Scientist: The target is a DinB-like domain-containing protein from Mucorales: MPSTSADHRSELIYNVADKTLQQMVDLIPRLPDDTTFTKPSVVMQGGTIGKHARHVYDHFHLLFANLAKDPNAEWLVDFDARARNCPMENAREVAIQNYRDIQTKLAQVRDQIPLNTPLTLAATVDPSDDTKVEFSSTFDRELWYCCMHAIHHYASVKAICIENGLQVPHEFGTAPSTVQYEHRQEVSK

The starting minibinder is: MTEIARIFHYALPRVLLFHASDDEFAKELVALRLEFAKKPDTPGNAAEARRKIREIQEKYKDRMQ

Modelled complex:
Amino acid sequence: MPSTSADHRSELIYNVADKTLQQMVDLIPRLPDDTTFTKPSVVMQGGTIGKHARHVYDHFHLLFANLAKDPNAEWLVDFDARARNCPMENAREVAIQNYRDIQTKLAQVRDQIPLNTPLTLAATVDPSDDTKVEFSSTFDRELWYCCMHAIHHYASVKAICIENGLQVPHEFGTAPSTVQYEHRQEVSK
Amino acid sequence: MTEIARIFHYALPRVLLFHASDDEFAKELVALRLEFAKKPDTPGNAAEARRKIREIQEKYKDRMQ
């Protein structure tokens, strides 16, 4: 099959999204129990690995929440609409399945939804005002945002793991540009 | 959230996100956070926490990006 610049770009974007989700899928089984998953952190006060995993899931889940509701309506995304106190926060097996469900959804939409599909992002920008501000965006831009949002949460998870004496992969929760820079520095030595 | 907790809440993930040689750096920051978790939330302790974070960052500056 011919490879085009657009095909390569699509491959890179879907691969980073899948790999970002896979990082958590690979990490969770390394935790010794659900107690570790739910233990409140001193280092990241008030946070748990489970809550960070849920925040990452919620962004990916909310990206797709309105996709199929009305094919003639504008695709509306509201990352502030997330549920609270979800079962996946407390059960590693539920969290893994939820992440795998998102990976399956990504594979399904890859052939159905062009990456440049327009969407509207609705956000609360003033905590004292009910008005949602709307921004023009695209599927690929928000998919990448979900990845970087996830990596920021993964950095918090890494800190919690270190607090609990757990080992994590070196690149877990590290930005792709930082990983690239470090590889180039090692080659130059 | 106390001021000390706020300082570390923003500093630790940023450092971990952008620093690849992170076992030593990360362990020092985690240890510092645990040390300051035992201290009262006073302006003097908050200033000391900021100073010590900067010292650790300077120690590892060649490894930060």

Every structure and outcome we discuss is computed rather than measured.

Binder L12, in helix 1, grazes target V43 and M44, while loop residue H19 brushes target T178 and E182. How does L12I+H19S affect affinity?

Colleague: Predicted affinity increases, making this the best design so far. I12 lightly touches target V43 and A159, and S19 has no steady partner. Binder H9 now rests on target M44, and binder R33 and Q65 hydrogen-bond to target Q45 and T178, respectively. The benefit may be indirect, and neither change can be credited alone.

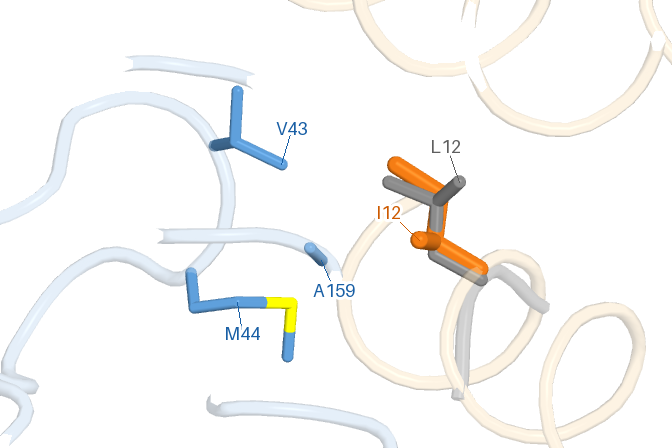
L12I, with the old side chain gray, the new one orange, and target V43, M44 and A159 blue. Each close-up shows one of several predicted models, with close polar atoms joined by dashes; the text counts only contacts that most of the models share.

Scientist: Binder A26, in helix 2, just reaches target I162. Does A26E push affinity up or down?

Colleague: Far down, by prediction, so A26 stays. The mutant has no reliable binding arrangement. A larger, charged side chain probably fits poorly beside that nonpolar isoleucine.

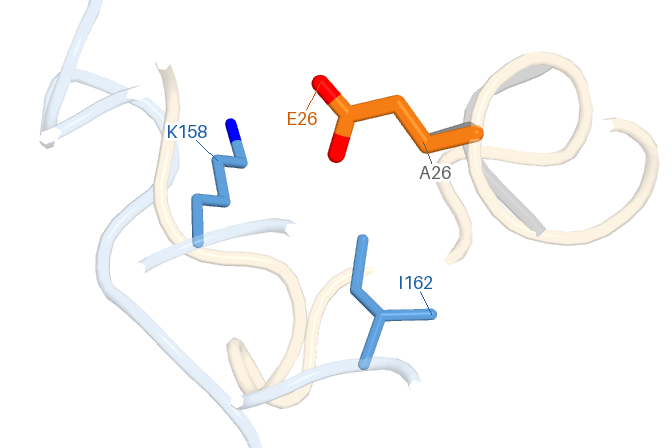
A26E laid onto the earlier design's pose, with target K158 and I162.

Scientist: Binder A20, in the loop, makes a backbone hydrogen bond to target H170. R33, in helix 2, lies against target V43 and hydrogen-bonds to Q45 and the V42 backbone. Up, down or flat for A20Y+R33M?

Colleague: Modelled binding goes down, so neither is kept. Y20 leans on target E182, and M33 retains target V43. Both positions lose their hydrogen bonds, which may outweigh binder S21's new contacts with target H170 and E182.

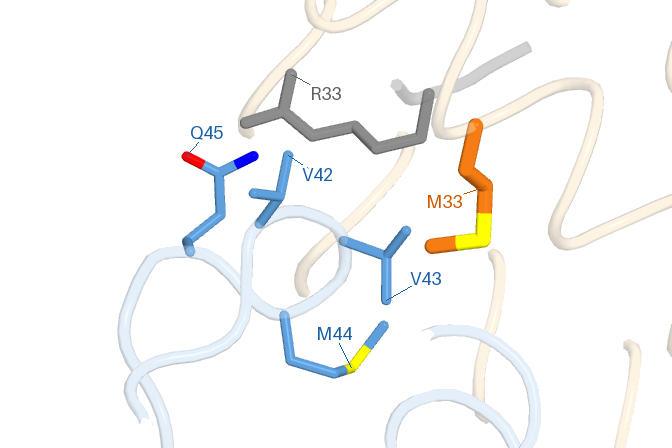
R33M with target V42, V43, M44 and Q45.

Scientist: Binder H9 touches target M44, I12 grazes target V43 and A159, and loop residue S21 brushes target H170 and E182. V30, in helix 2, sits against target V43, I162 and E163. Is H9S+I12F+S21R+V30I beneficial?

Colleague: No, it is predicted to be detrimental and is dropped. No dependable complex emerges. The enlarged side chains might crowd the interface, but none can be singled out.

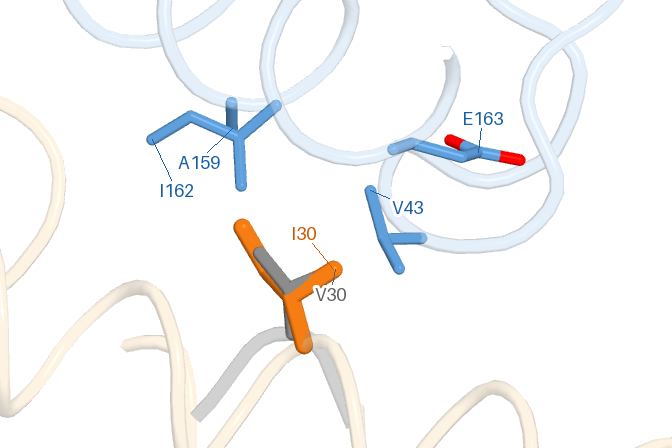
V30I with target V43, A159, I162 and E163.

Scientist: In helix 1, binder L16 contacts target A155, K158 and A159. L17 covers target I151, H152 and A175, bonding backbone to backbone with A175. What's L16M+L17T likely to do to binding?

Colleague: Likely nothing, as computed, so both leucines stay. M16 adds target I162, while T17 keeps only the backbone hydrogen bond. Packing gained and lost may cancel.

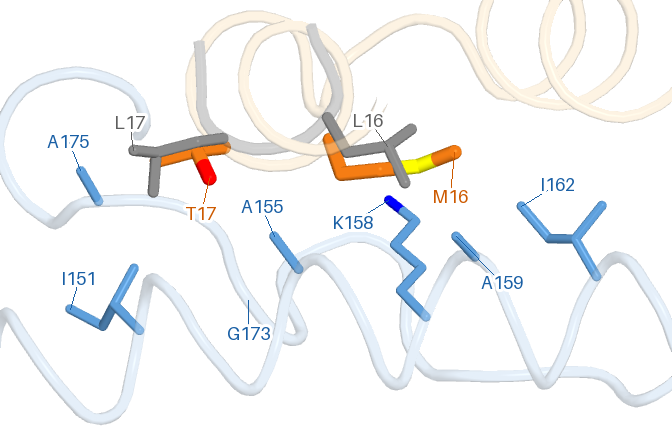
L16M+L17T with target I151, A155, K158, A159, I162, G173 and A175.

Scientist: Binder L17 therefore keeps those contacts, and R33 still engages target V42, V43 and Q45. Evaluate L17N+R33Y.

Colleague: Predicted affinity decreases sharply, with no trustworthy placement, and both are discarded. Asparagine may suit leucine's nonpolar contacts poorly, and tyrosine may miss arginine's hydrogen bonds.

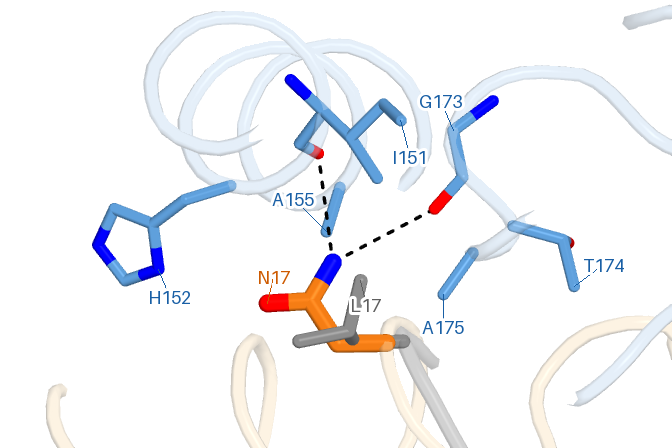
L17N with target I151, H152, A155 and A175.

Scientist: Binder P13, in helix 1, rests on target M44. I'd welcome your opinion on whether P13I moves affinity up or down.

Colleague: Up, in the prediction, and it is carried forward. I13 keeps target M44 and adds A155 and S156. Isoleucine seems to bridge the target's loop and helix, and it restores a backbone NH that may steady the binder's own helix.

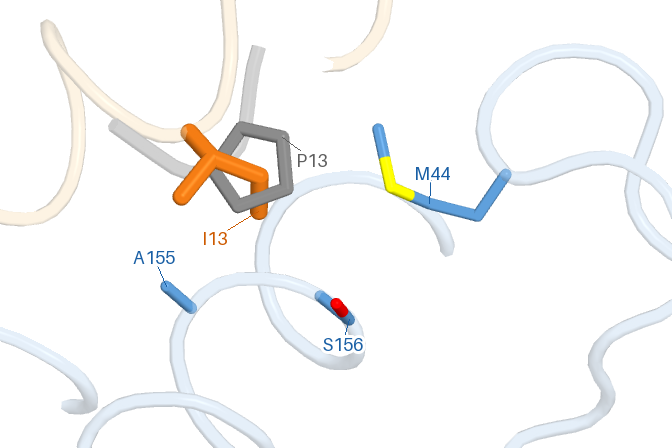
P13I with target M44, A155 and S156.

Scientist: Binder R54, in helix 3, has no lasting target contact. Up, down or flat for R54E?

Colleague: Computed binding is flat, so R54 remains. E54 has no partner either, which probably explains why reversing the charge matters little.

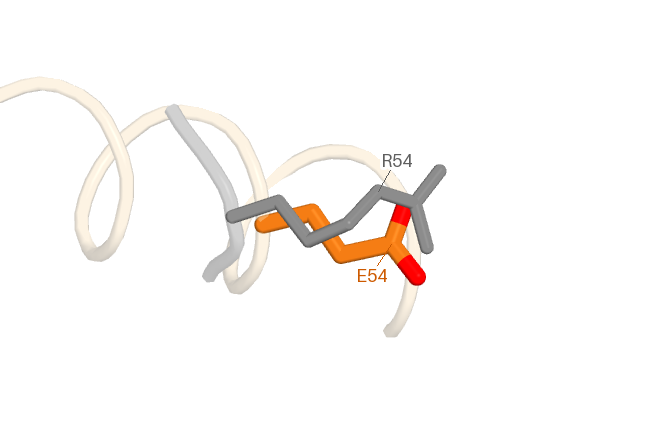
R54E, with no target residue close enough to draw.

Scientist: Binder F18, in helix 1, skims target T178, and V30 nestles against target V43, I162 and E163. Can F18Y+V30D be regarded as beneficial?

Colleague: No, it is predicted to be very detrimental and is dropped. The binder cannot be placed with confidence. I suspect the cost of burying aspartate beside nonpolar residues and a glutamate, though F18Y may contribute.

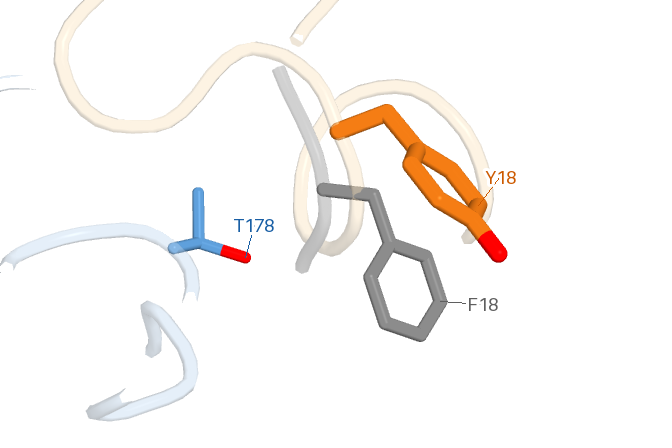
F18Y laid onto the earlier design's pose, with target T178.

Scientist: Binder L16 lies on target A155, K158 and A159, with a backbone hydrogen bond to T174. What's L16A likely to do?

Colleague: Likely enhance binding, the prediction says, giving the best design so far. A16 keeps target A155 and T174 and adds a backbone hydrogen bond to K158. Binder K27 also reaches target I162. The smaller side chain may allow a closer approach.

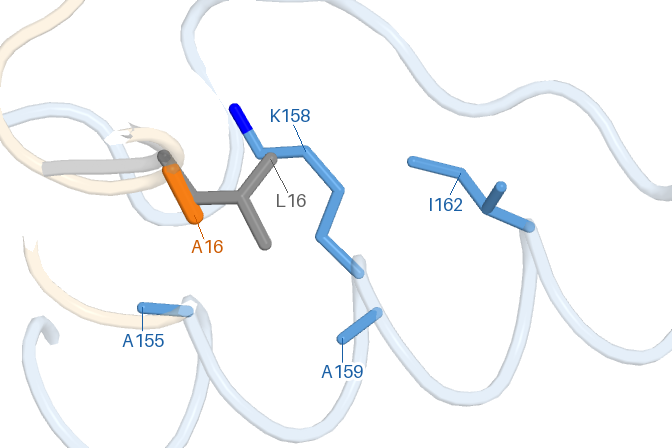
L16A with target A155, K158, A159 and I162.

Scientist: Binder I13 spans target M44, A155 and S156. Evaluate the reversal, I13P.

Colleague: Modelled affinity decreases, so I13 stays. Proline touches only target M44, supporting the idea that reaching the target helix matters.

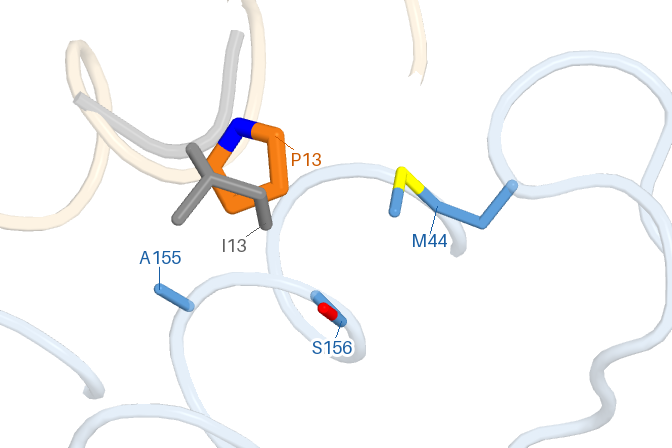
I13P with target M44, A155 and S156.

Scientist: Alongside those I13 contacts, binder A16 engages target A155, K158 and T174, S19's backbone bonds to target H170, and R33 touches target V43. Does I13V+A16V+S19T+R33N push affinity up or down?

Colleague: Steeply down, as computed, and none is kept. V13 loses target M44 and only grazes A155 and S156. V16 presses on target A155, K158 and G173, T19 loses the bond to target H170, and N33 retains target V43. Reduced packing at 13 and added bulk at 16 are possible causes.

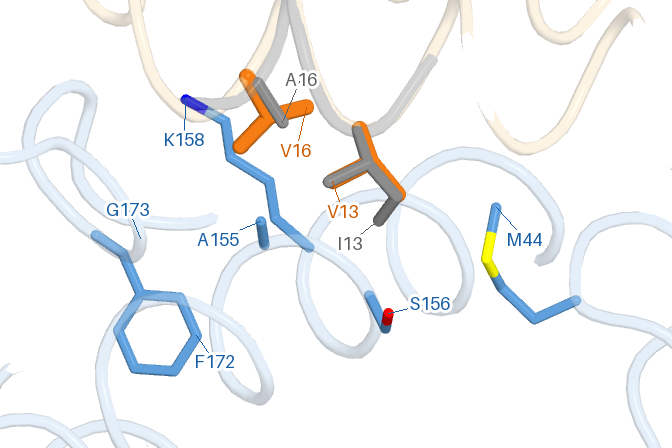
I13V+A16V with target M44, A155, S156, K158, F172 and G173.

Scientist: Binder A16 sits on target A155, its backbone bonded to K158 and T174. Up, down or flat for A16S alone?

Colleague: Predicted binding goes far down, so alanine stays. S16 retains target A155 and T174 but loses the K158 bond, and binder D23 loses its hydrogen bond to target H170. A hydroxyl may be costly to bury in this snug spot.

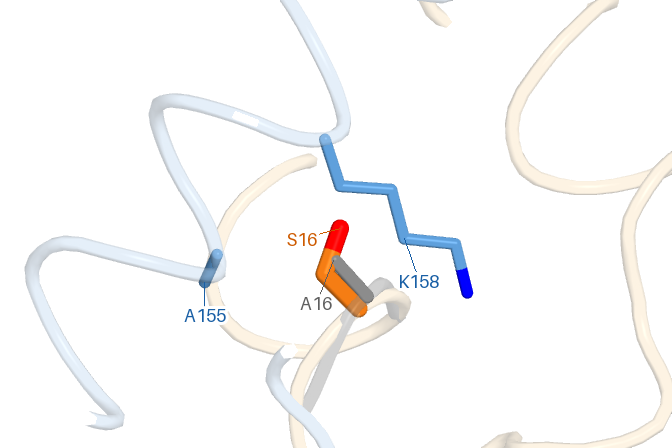
A16S with target A155 and K158.

Scientist: Binder L17 meets target I151, H152, A155 and A175. In helix 2, K27 touches target I162, and L34 touches target V42, V43 and E163. Terminal Q65 contacts target Y181 and hydrogen-bonds to T178. Is L17F+K27Q+L34Q+Q65L beneficial?

Colleague: No, it is expected to be strongly detrimental and is set aside. Without a credible complex, the cause is uncertain. Phenylalanine may be too bulky at 17, or glutamine too polar at 34.

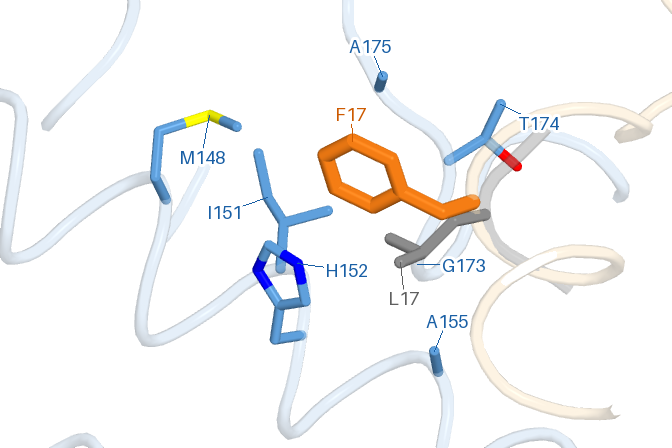
L17F with target M148, I151, H152, A155 and A175.

Scientist: Binder E24, in helix 2, makes no consistent target contact. What's E24S likely to do?

Colleague: Likely enhance binding, by prediction, so it joins the best design so far. S24 also lacks a partner. Binder Q65 gains target S177 and binder S21 loses its bond to target H170, but these shifts don't explain the gain.

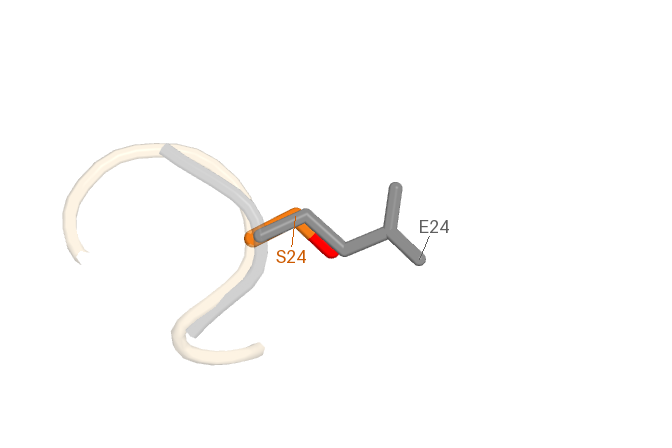
E24S, with no target residue near enough to show.

Scientist: Binder H9 only brushes target M44. Y10 and V15 in helix 1 and R63 in helix 3 have no steady target partners. Evaluate H9Q+Y10H+V15A+R63Q.

Colleague: Computed affinity increases, and all four are kept. Q9 settles against target M44, while the others remain unengaged. Backbone hydrogen bonds form from binder A16 to target T174, replacing the one to K158, and from binder S21 to target H170. Flexible glutamine may fit the methionine better, but its share is unknown.

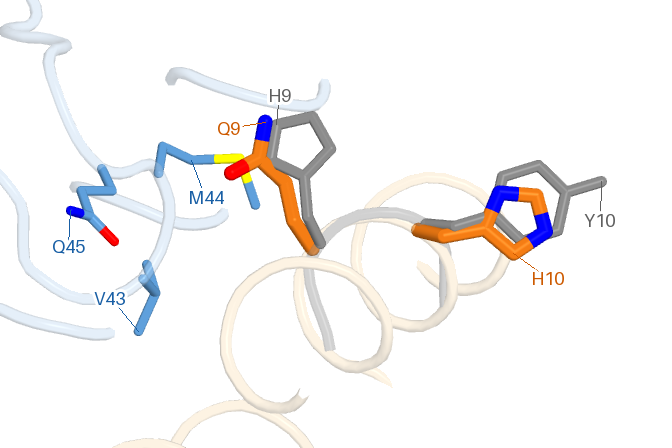
H9Q+Y10H with target V43, M44 and Q45.

Scientist: Binder I12 touches target M44, A16 engages target A155 and T174, and L17 meets target I151, H152, A155 and A175. Binder Q63 has no steady contact. Does I12L+A16L+L17P+Q63R send affinity up or down?

Colleague: Far down, in the prediction, so it is dropped. L12 keeps target M44, and R63 stays unengaged. L16 loses the bond to target T174, P17 loses target I151, and binder I13 comes away from target A155 and S156. Bulk at 16 and proline at 17 may together unseat helix 1.

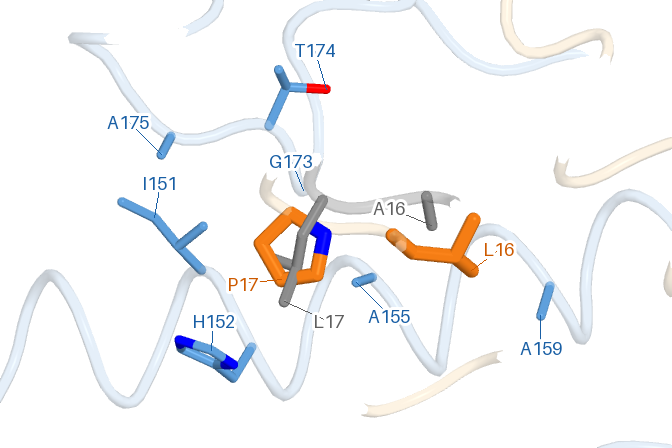
A16L+L17P with target I151, H152, A155, A159, T174 and A175.

Scientist: Which design is best overall?

Colleague: The one carrying H9Q+Y10H+L12I+P13I+V15A+L16A+H19S+E24S+R63Q. It is predicted to bind far better than the start, with a confidently modelled interface: MTEIARIFQHAIIRAALFSASDDSFAKELVALRLEFAKKPDTPGNAAEARRKIREIQEKYKDQMQ

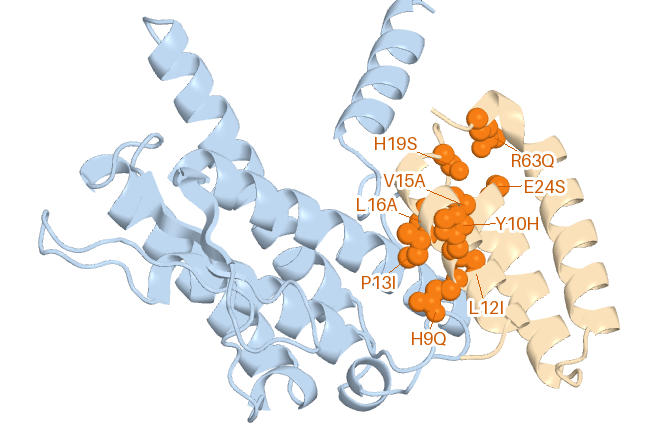
The final complex, with the target pale blue, the binder pale orange and side chains that differ from the start as orange spheres.

Scientist: What does this target want from a binder?

Colleague: The predictions favor nonpolar side chains of well-matched size on helix 1: isoleucine at 13 spanning target M44, A155 and S156, alanine at 16 against target A155, and leucine at 17 beside target I151 and H152. Single changes support the first two. Position 17 is less certain, since threonine is tolerated alongside L16M.

On helix 2, they favor keeping V30 against target I162 and E163, and R33 and L34 against the target loop around V43. Polar contacts complete the interface: binder backbone at 16, 17, 19 and 21 bonds to target T174, A175, H170 and E182, and binder D23 forms a salt bridge with target K158.

They disfavor proline at 13, serine at 16 and glutamate at 26. Aspartate at 30, replacements for R33, and asparagine, phenylalanine or proline at 17 also look risky, though that evidence comes only from combined changes.